# Designing a minibinder against a BrnT family toxin

This site on a BrnT family toxin mixes exposed aromatic rings with charged side chains and backbone polar groups. A binder must cover the greasy parts while compensating polar groups for the water they lose.

Target: MGETVIHGRFEWDKEKEMLNMKKHGISFEEILPMFDDPLFWEREDFIHSSLDEIRYIGTAKVNGFAVIVSSYTERERIRIISARASTKEEERFYEQWCKQFYN

Starting binder: GLKEELGAKVEEFVRLMREGREEEAAKTYEEALETVDKMSGEELIEFVAETPKTDINRQLGRNLARKQPDKKVRKRVRKVVKEAKEAALAAQ

Here is the predicted structure of the unmutated complex.
Amino acid sequence: MGETVIHGRFEWDKEKEMLNMKKHGISFEEILPMFDDPLFWEREDFIHSSLDEIRYIGTAKVNGFAVIVSSYTERERIRIISARASTKEEERFYEQWCKQFYN
Amino acid sequence: GLKEELGAKVEEFVRLMREGREEEAAKTYEEALETVDKMSGEELIEFVAETPKTDINRQLGRNLARKQPDKKVRKRVRKVVKEAKEAALAAQ
Repeated sequence: MGETVIHGRFEWDKEKEMLNMKKHGISFEEILPMFDDPLFWEREDFIHSSLDEIRYIGTAKVNGFAVIVSSYTERERIRIISARASTKEEERFYEQWCKQFYN
Repeated sequence: GLKEELGAKVEEFVRLMREGREEEAAKTYEEALETVDKMSGEELIEFVAETPKTDINRQLGRNLARKQPDKKVRKRVRKVVKEAKEAALAAQ
């Protein structure tokens, strides 16, 4: 039976978090600070979006160290679907995006 | 007003980041979030629509609006940002 975890303005399916930890070594709770990154870079996931629910992908830094890629939807809360460490390419993209502040 | 206050904080944040003063910029961003907490959803939507049309200002507006508890406001902000970006691209 699926259980929804409620954590402030966030929510997630407990079973998906457990699968995410098995696959990526990352819990959803530990990546929540990524949503406070002023330089959070969001895009629509056209492949996984439907007419009823747009899915987003965000790239941001957690605690000044790790660049995380997270998939989520908007309901009354932000619903986290997955989270993983960025690839080298995704990290380079994030750094290029951040450099626009220094231009 | 609150829109002007938020605008000043966003401008200060960008300036501090450009100067490499990240700790001070982080404090300014926290203050901007506090200002957003005081704003109505309509005030926030107006701020985002009225902000100068640079990629940085649009992304900051969307990131600030993510704290808004009303999903309809968050959706409206995303629409404003998307439309502004499309308009900027069409003008190139």

All structures and binding outcomes here are computed, not measured. Each variant is compared with the template, the best design so far. Residues belong to the binder unless marked as the target's.

## Y29W/K67R

Problem: How would Y29W/K67R change the interaction with the target?

Solution: It is predicted to strengthen it, and becomes the template. In helix 2, W29 keeps tyrosine's contact with target P38 and adds a hydrogen bond to the backbone of target D36. In helix 4, R67 pairs with target D36, as lysine does, despite nearby target R9. The added bond may help, but neither mutation is tested alone.

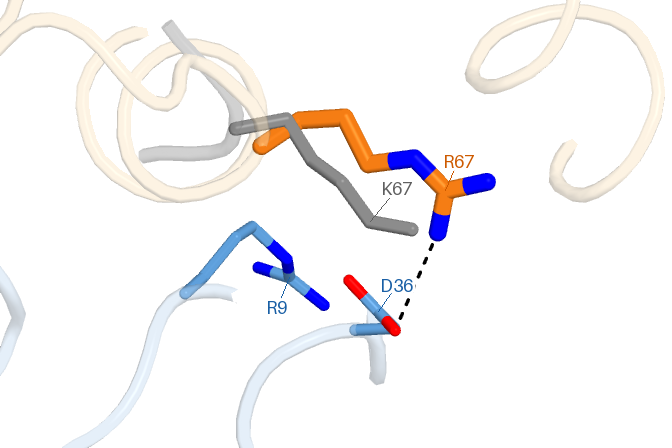
K67R beside target R9 and D36, with the old side chain gray, the new orange and target residues blue. In every panel, a dashed line is a polar contact in that particular model; the text counts only contacts that most of the models share.

## V14L/P52A

Problem: How does V14L/P52A stack up against the template?

Solution: Ahead in predicted binding, so both mutations stay. In helix 1, the longer L14 rests against target F101, which valine only grazes, plausibly burying more of the ring. Loop position 52 makes no lasting contact either way.

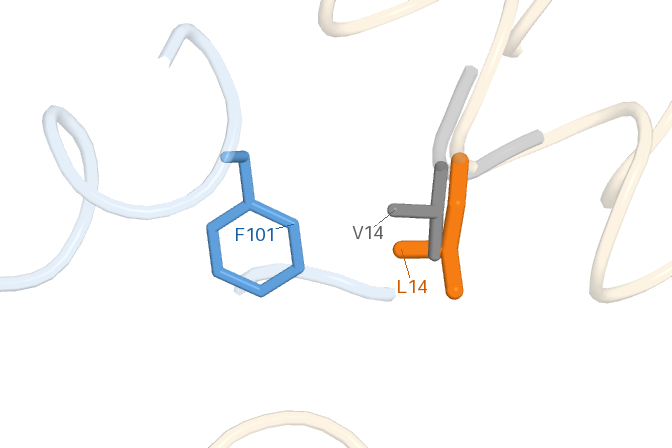
V14L beside target F101.

## K71R/R74E

Problem: Would K71R/R74E outcompete the template?

Solution: No, it is expected to lose. In helix 5, R74 pairs with target E74 and hydrogen-bonds to the backbone of target R75 and E76. Glutamate gives up these links and probably repels target E74. R71 also loses lysine's salt bridge to target E76.

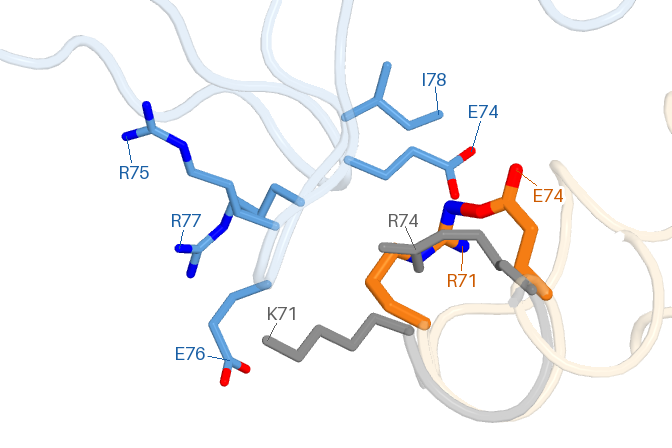
K71R/R74E beside target E74, R75, E76 and R77.

## R62Q/N63L

Problem: Does R62Q/N63L show enhanced affinity over the template?

Solution: Yes, predicted affinity is enhanced, and both mutations carry forward. In helix 4, L63 trades asparagine's hydrogen bonds to the backbone of target P38 and F40 for packing against target F35 and D36. Q62 gives up a salt bridge to target E42. Nonpolar packing may outweigh these polar losses.

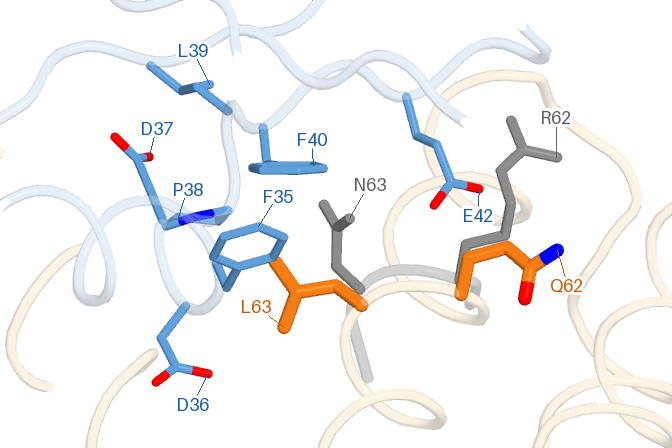
R62Q/N63L beside target F35, D36, P38, F40 and E42.

## W29F/R67F

Problem: What would W29F/R67F do to the interaction?

Solution: It is predicted to weaken it greatly. No reliable bound arrangement emerges, so the new contacts are unknown. Phenylalanine can supply neither W29's hydrogen bond nor R67's salt bridge to target D36, a possible cause.

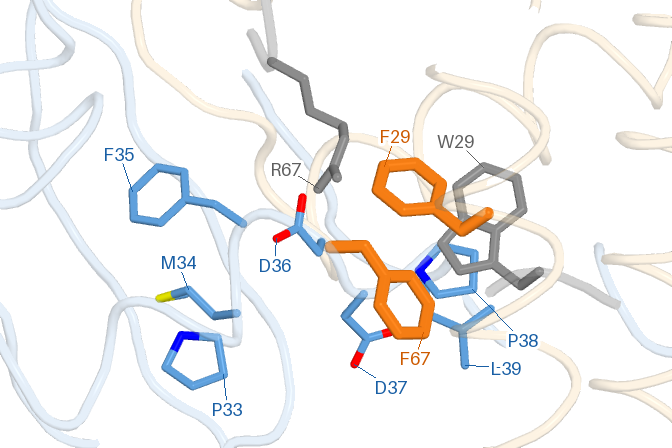
W29F/R67F laid onto the template's pose, near target D36 and P38.

## L63K/R74Q

Problem: Where does L63K/R74Q stand against the template?

Solution: Far behind in modelled binding. K63 leaves target F35 and D36 for target P38 and F40, bringing charge to a largely nonpolar patch. Q74 loses all of arginine's links to target E74, R75 and E76. Either change could be costly.

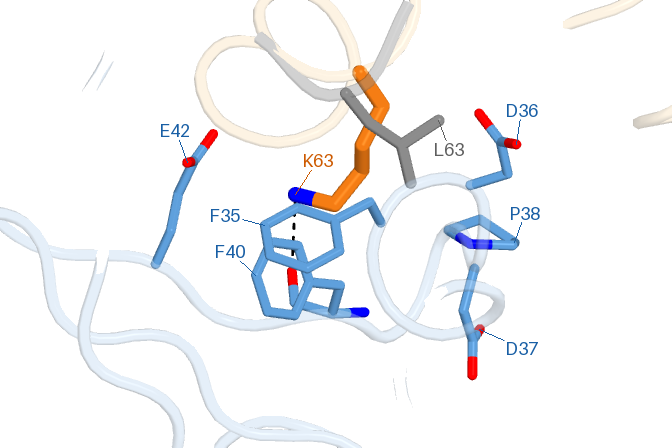
L63K beside target F35, D36, P38 and F40.

## R18D/K71W

Problem: Would R18D/K71W beat the template to the target?

Solution: No, it is predicted to lose. In helix 1, D18 keeps the backbone hydrogen bond to target F101 and adds one to target N103. W71 still touches target E76 but cannot pair with its charge, which may be the greater cost.

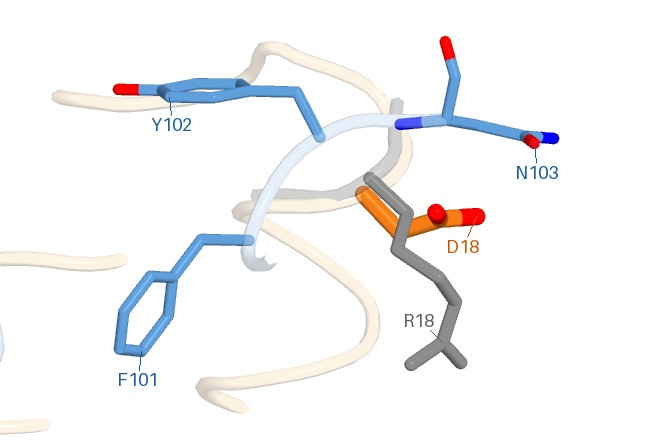
R18D beside target F101, Y102 and N103.

## L14V/I56P

Problem: Does L14V/I56P improve on the template's affinity?

Solution: No, computed affinity is greatly diminished. V14 loses target F101, and P56 loses isoleucine's packing against target W97, Q100 and F101. Besides uncovering these rings, proline may distort the start of helix 4.

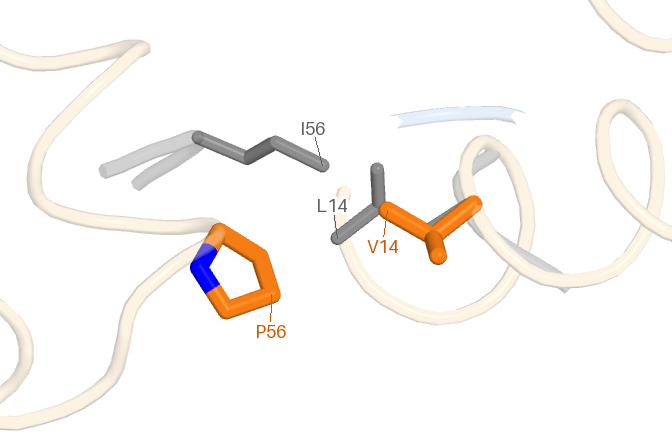
L14V/I56P, with the old binder laid onto the new pose.

## Q62N/R67E

Problem: How would Q62N/R67E alter the interaction?

Solution: It is expected to weaken it sharply. Position 62 stays marginal to target E42. E67 forms a salt bridge with target R9 in place of target D36, while W29 and L33 lose their contacts with that aspartate. The new pairing seems a poor exchange for this cluster.

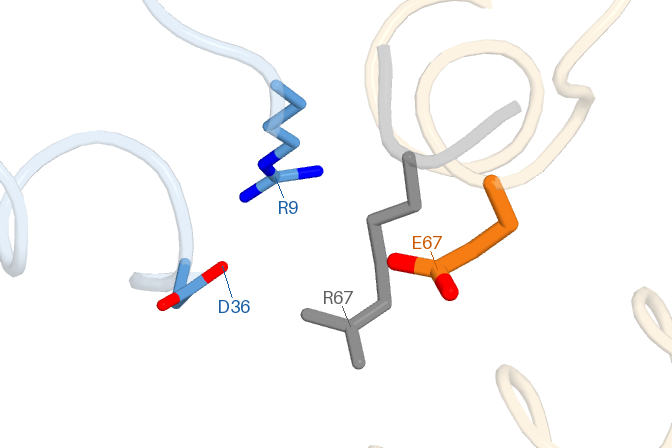
R67E beside target R9 and D36.

## E22K/L63P

Problem: How does E22K/L63P compare with the template?

Solution: Far behind in predicted binding. In helix 2, K22 still touches target Y102 but loses the hydrogen bond. P63 only skims target F35 and D36, where leucine packs, and a proline in the middle of helix 4 probably disrupts it.

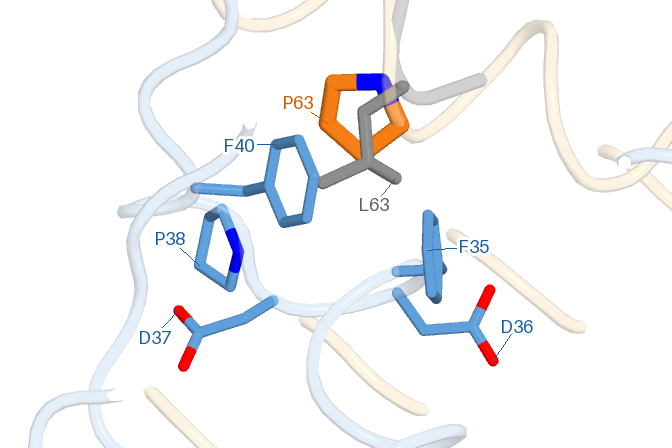
L63P beside target F35, D36, D37 and P38.

## R18L/R67N

Problem: Would R18L/R67N outcompete the template?

Solution: No, it is predicted to lose by a wide margin. L18 keeps the backbone bond to target F101 while its packing shifts from target N103 to Y102. N67 hydrogen-bonds to target R9 but gives up the salt bridge to target D36, the likelier problem.

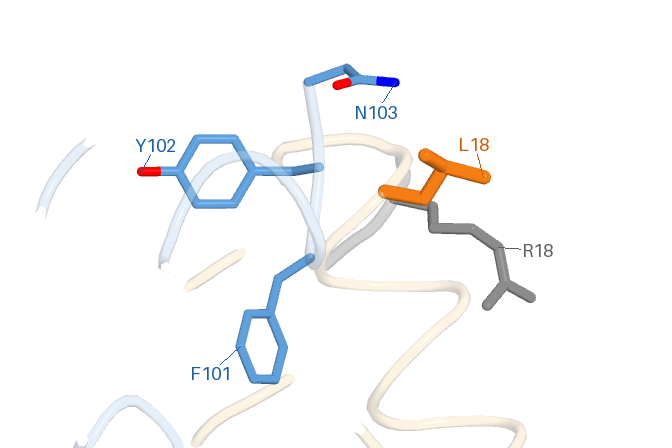
R18L beside target F101, Y102 and N103.

## E22R/D55G

Problem: Does E22R/D55G show higher affinity than the template?

Solution: No, predicted affinity is comparable, so the template stays. R22 lies against target Y102 without glutamate's hydrogen bond, suggesting that bond is dispensable. Position 55 in helix 4 only brushes target W97 either way.

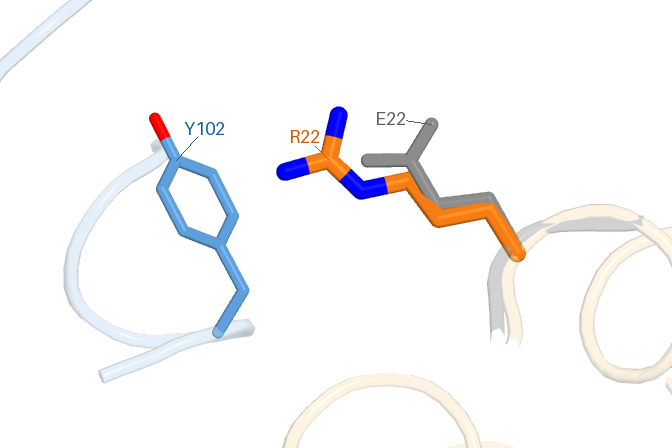
E22R beside target Y102.

## I56K/R67K

Problem: How would I56K/R67K affect the interaction?

Solution: It is predicted to weaken it. K56 keeps target Q100 and F101, adding a hydrogen bond to the former's backbone, but loses target W97. K67 scarcely reaches target D36, so positive charge alone may not secure that salt bridge.

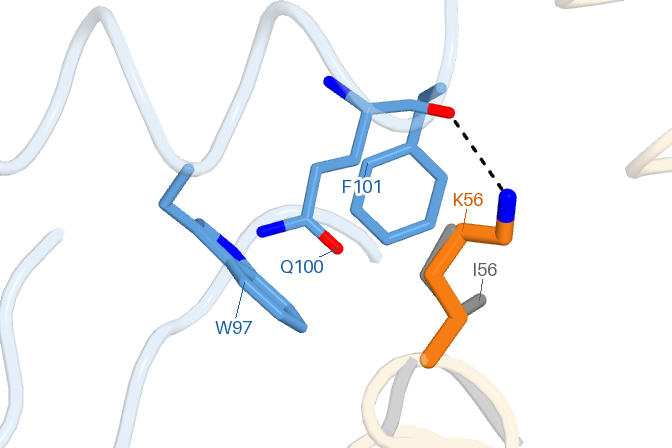
I56K beside target W97, Q100 and F101.

## P69H/R78Y

Problem: How does P69H/R78Y stack up against the template?

Solution: Roughly level in modelled binding, and it is not kept. In helix 5, Y78 loses salt bridges to target E42 and E74, but hydrogen-bonds to target E44 and packs against target I54 and Y56, perhaps an even trade. Loop position 69 remains peripheral to target E76.

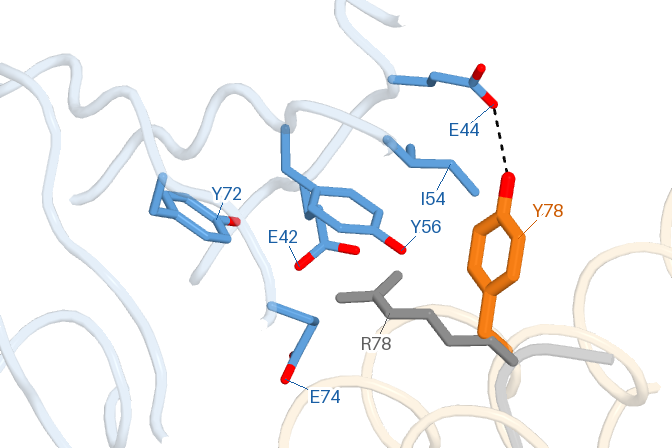
R78Y beside target E42, E44, I54, Y56 and E74.

## R18K/A65M

Problem: Would R18K/A65M win out over the template?

Solution: Plausibly not; predictions make them evenly matched, and the template stays. K18 retains the bond to target F101, which runs between backbones and survives every substitution tried here. M65 in helix 4 gains only a glancing contact with target E74.

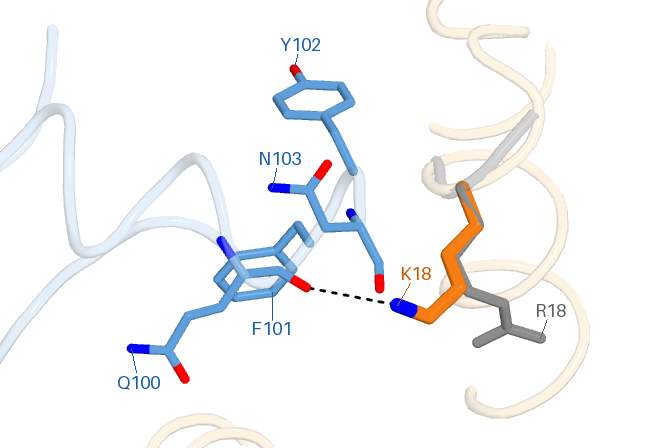
R18K beside target F101, Y102 and N103.

## L33H/L63I

Problem: Does L33H/L63I show enhanced affinity?

Solution: No, computed affinity is comparable, leaving the template unchanged. In helix 2, H33 touches target D36 as leucine does. I63 keeps target D36 and exchanges target F35 for P38 and F40, suggesting that either aliphatic shape fits.

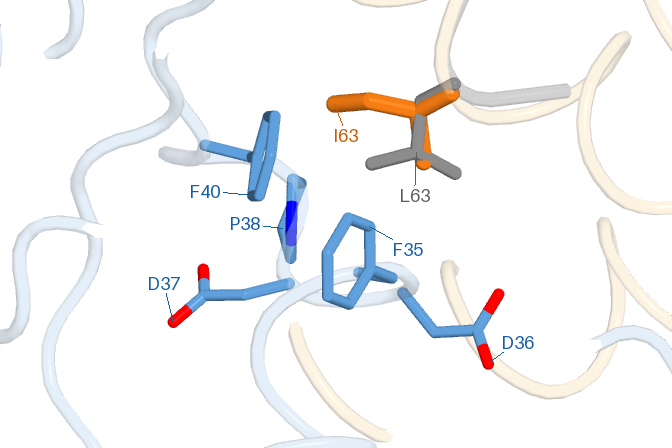
L63I beside target F35, D36, P38 and F40.

## E22R/A49E

Problem: How would E22R/A49E change the interaction?

Solution: Little change is predicted, and the template stays. R22 both packs against and hydrogen-bonds to target Y102, a neutral partner that can accommodate either charge. Position 49 in helix 3 has no stable target contact before or after.

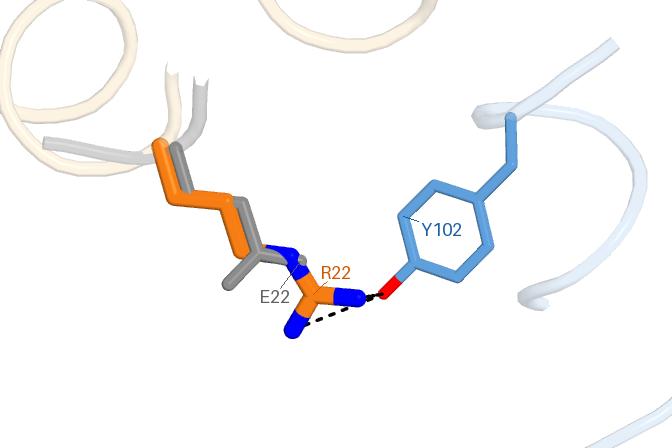
E22R beside target Y102.

## What the target wants

The best design carries V14L/Y29W/P52A/R62Q/N63L/K67R. It has a confidently modelled interface and is predicted to bind far better than the start.

Final binder: GLKEELGAKVEEFLRLMREGREEEAAKTWEEALETVDKMSGEELIEFVAETAKTDINRQLGQLLARRQPDKKVRKRVRKVVKEAKEAALAAQ

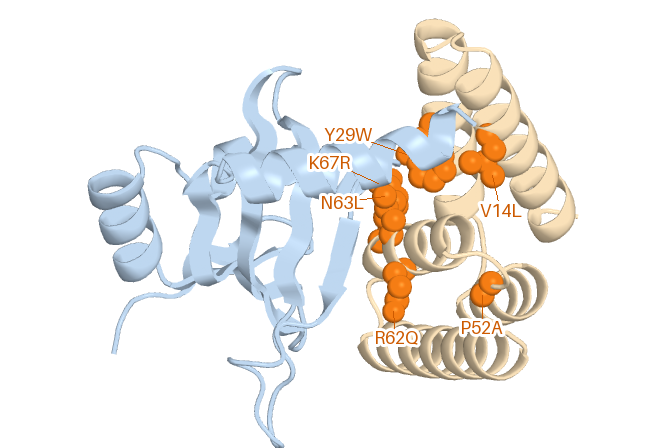
The final complex, with the target pale blue, the binder pale orange and side chains that differ from the start as orange spheres.

Because the mutations come in pairs, individual roles are inferred. The predictions favor aliphatic side chains on the target's aromatic patches: L14 and I56 around target F101 and W97, and leucine or isoleucine at 63 near target F35 and F40. Around target D36 they favor W29 as a hydrogen-bond donor and R67 as a charge partner. Opposite target E74 and E76, they favor the positive charges of R74 and K71.

Positions 18, 22 and 78 appear more tolerant. The predictions argue against proline at 56 or 63, lysine at those packing positions, and replacing the arginines at 67 or 74.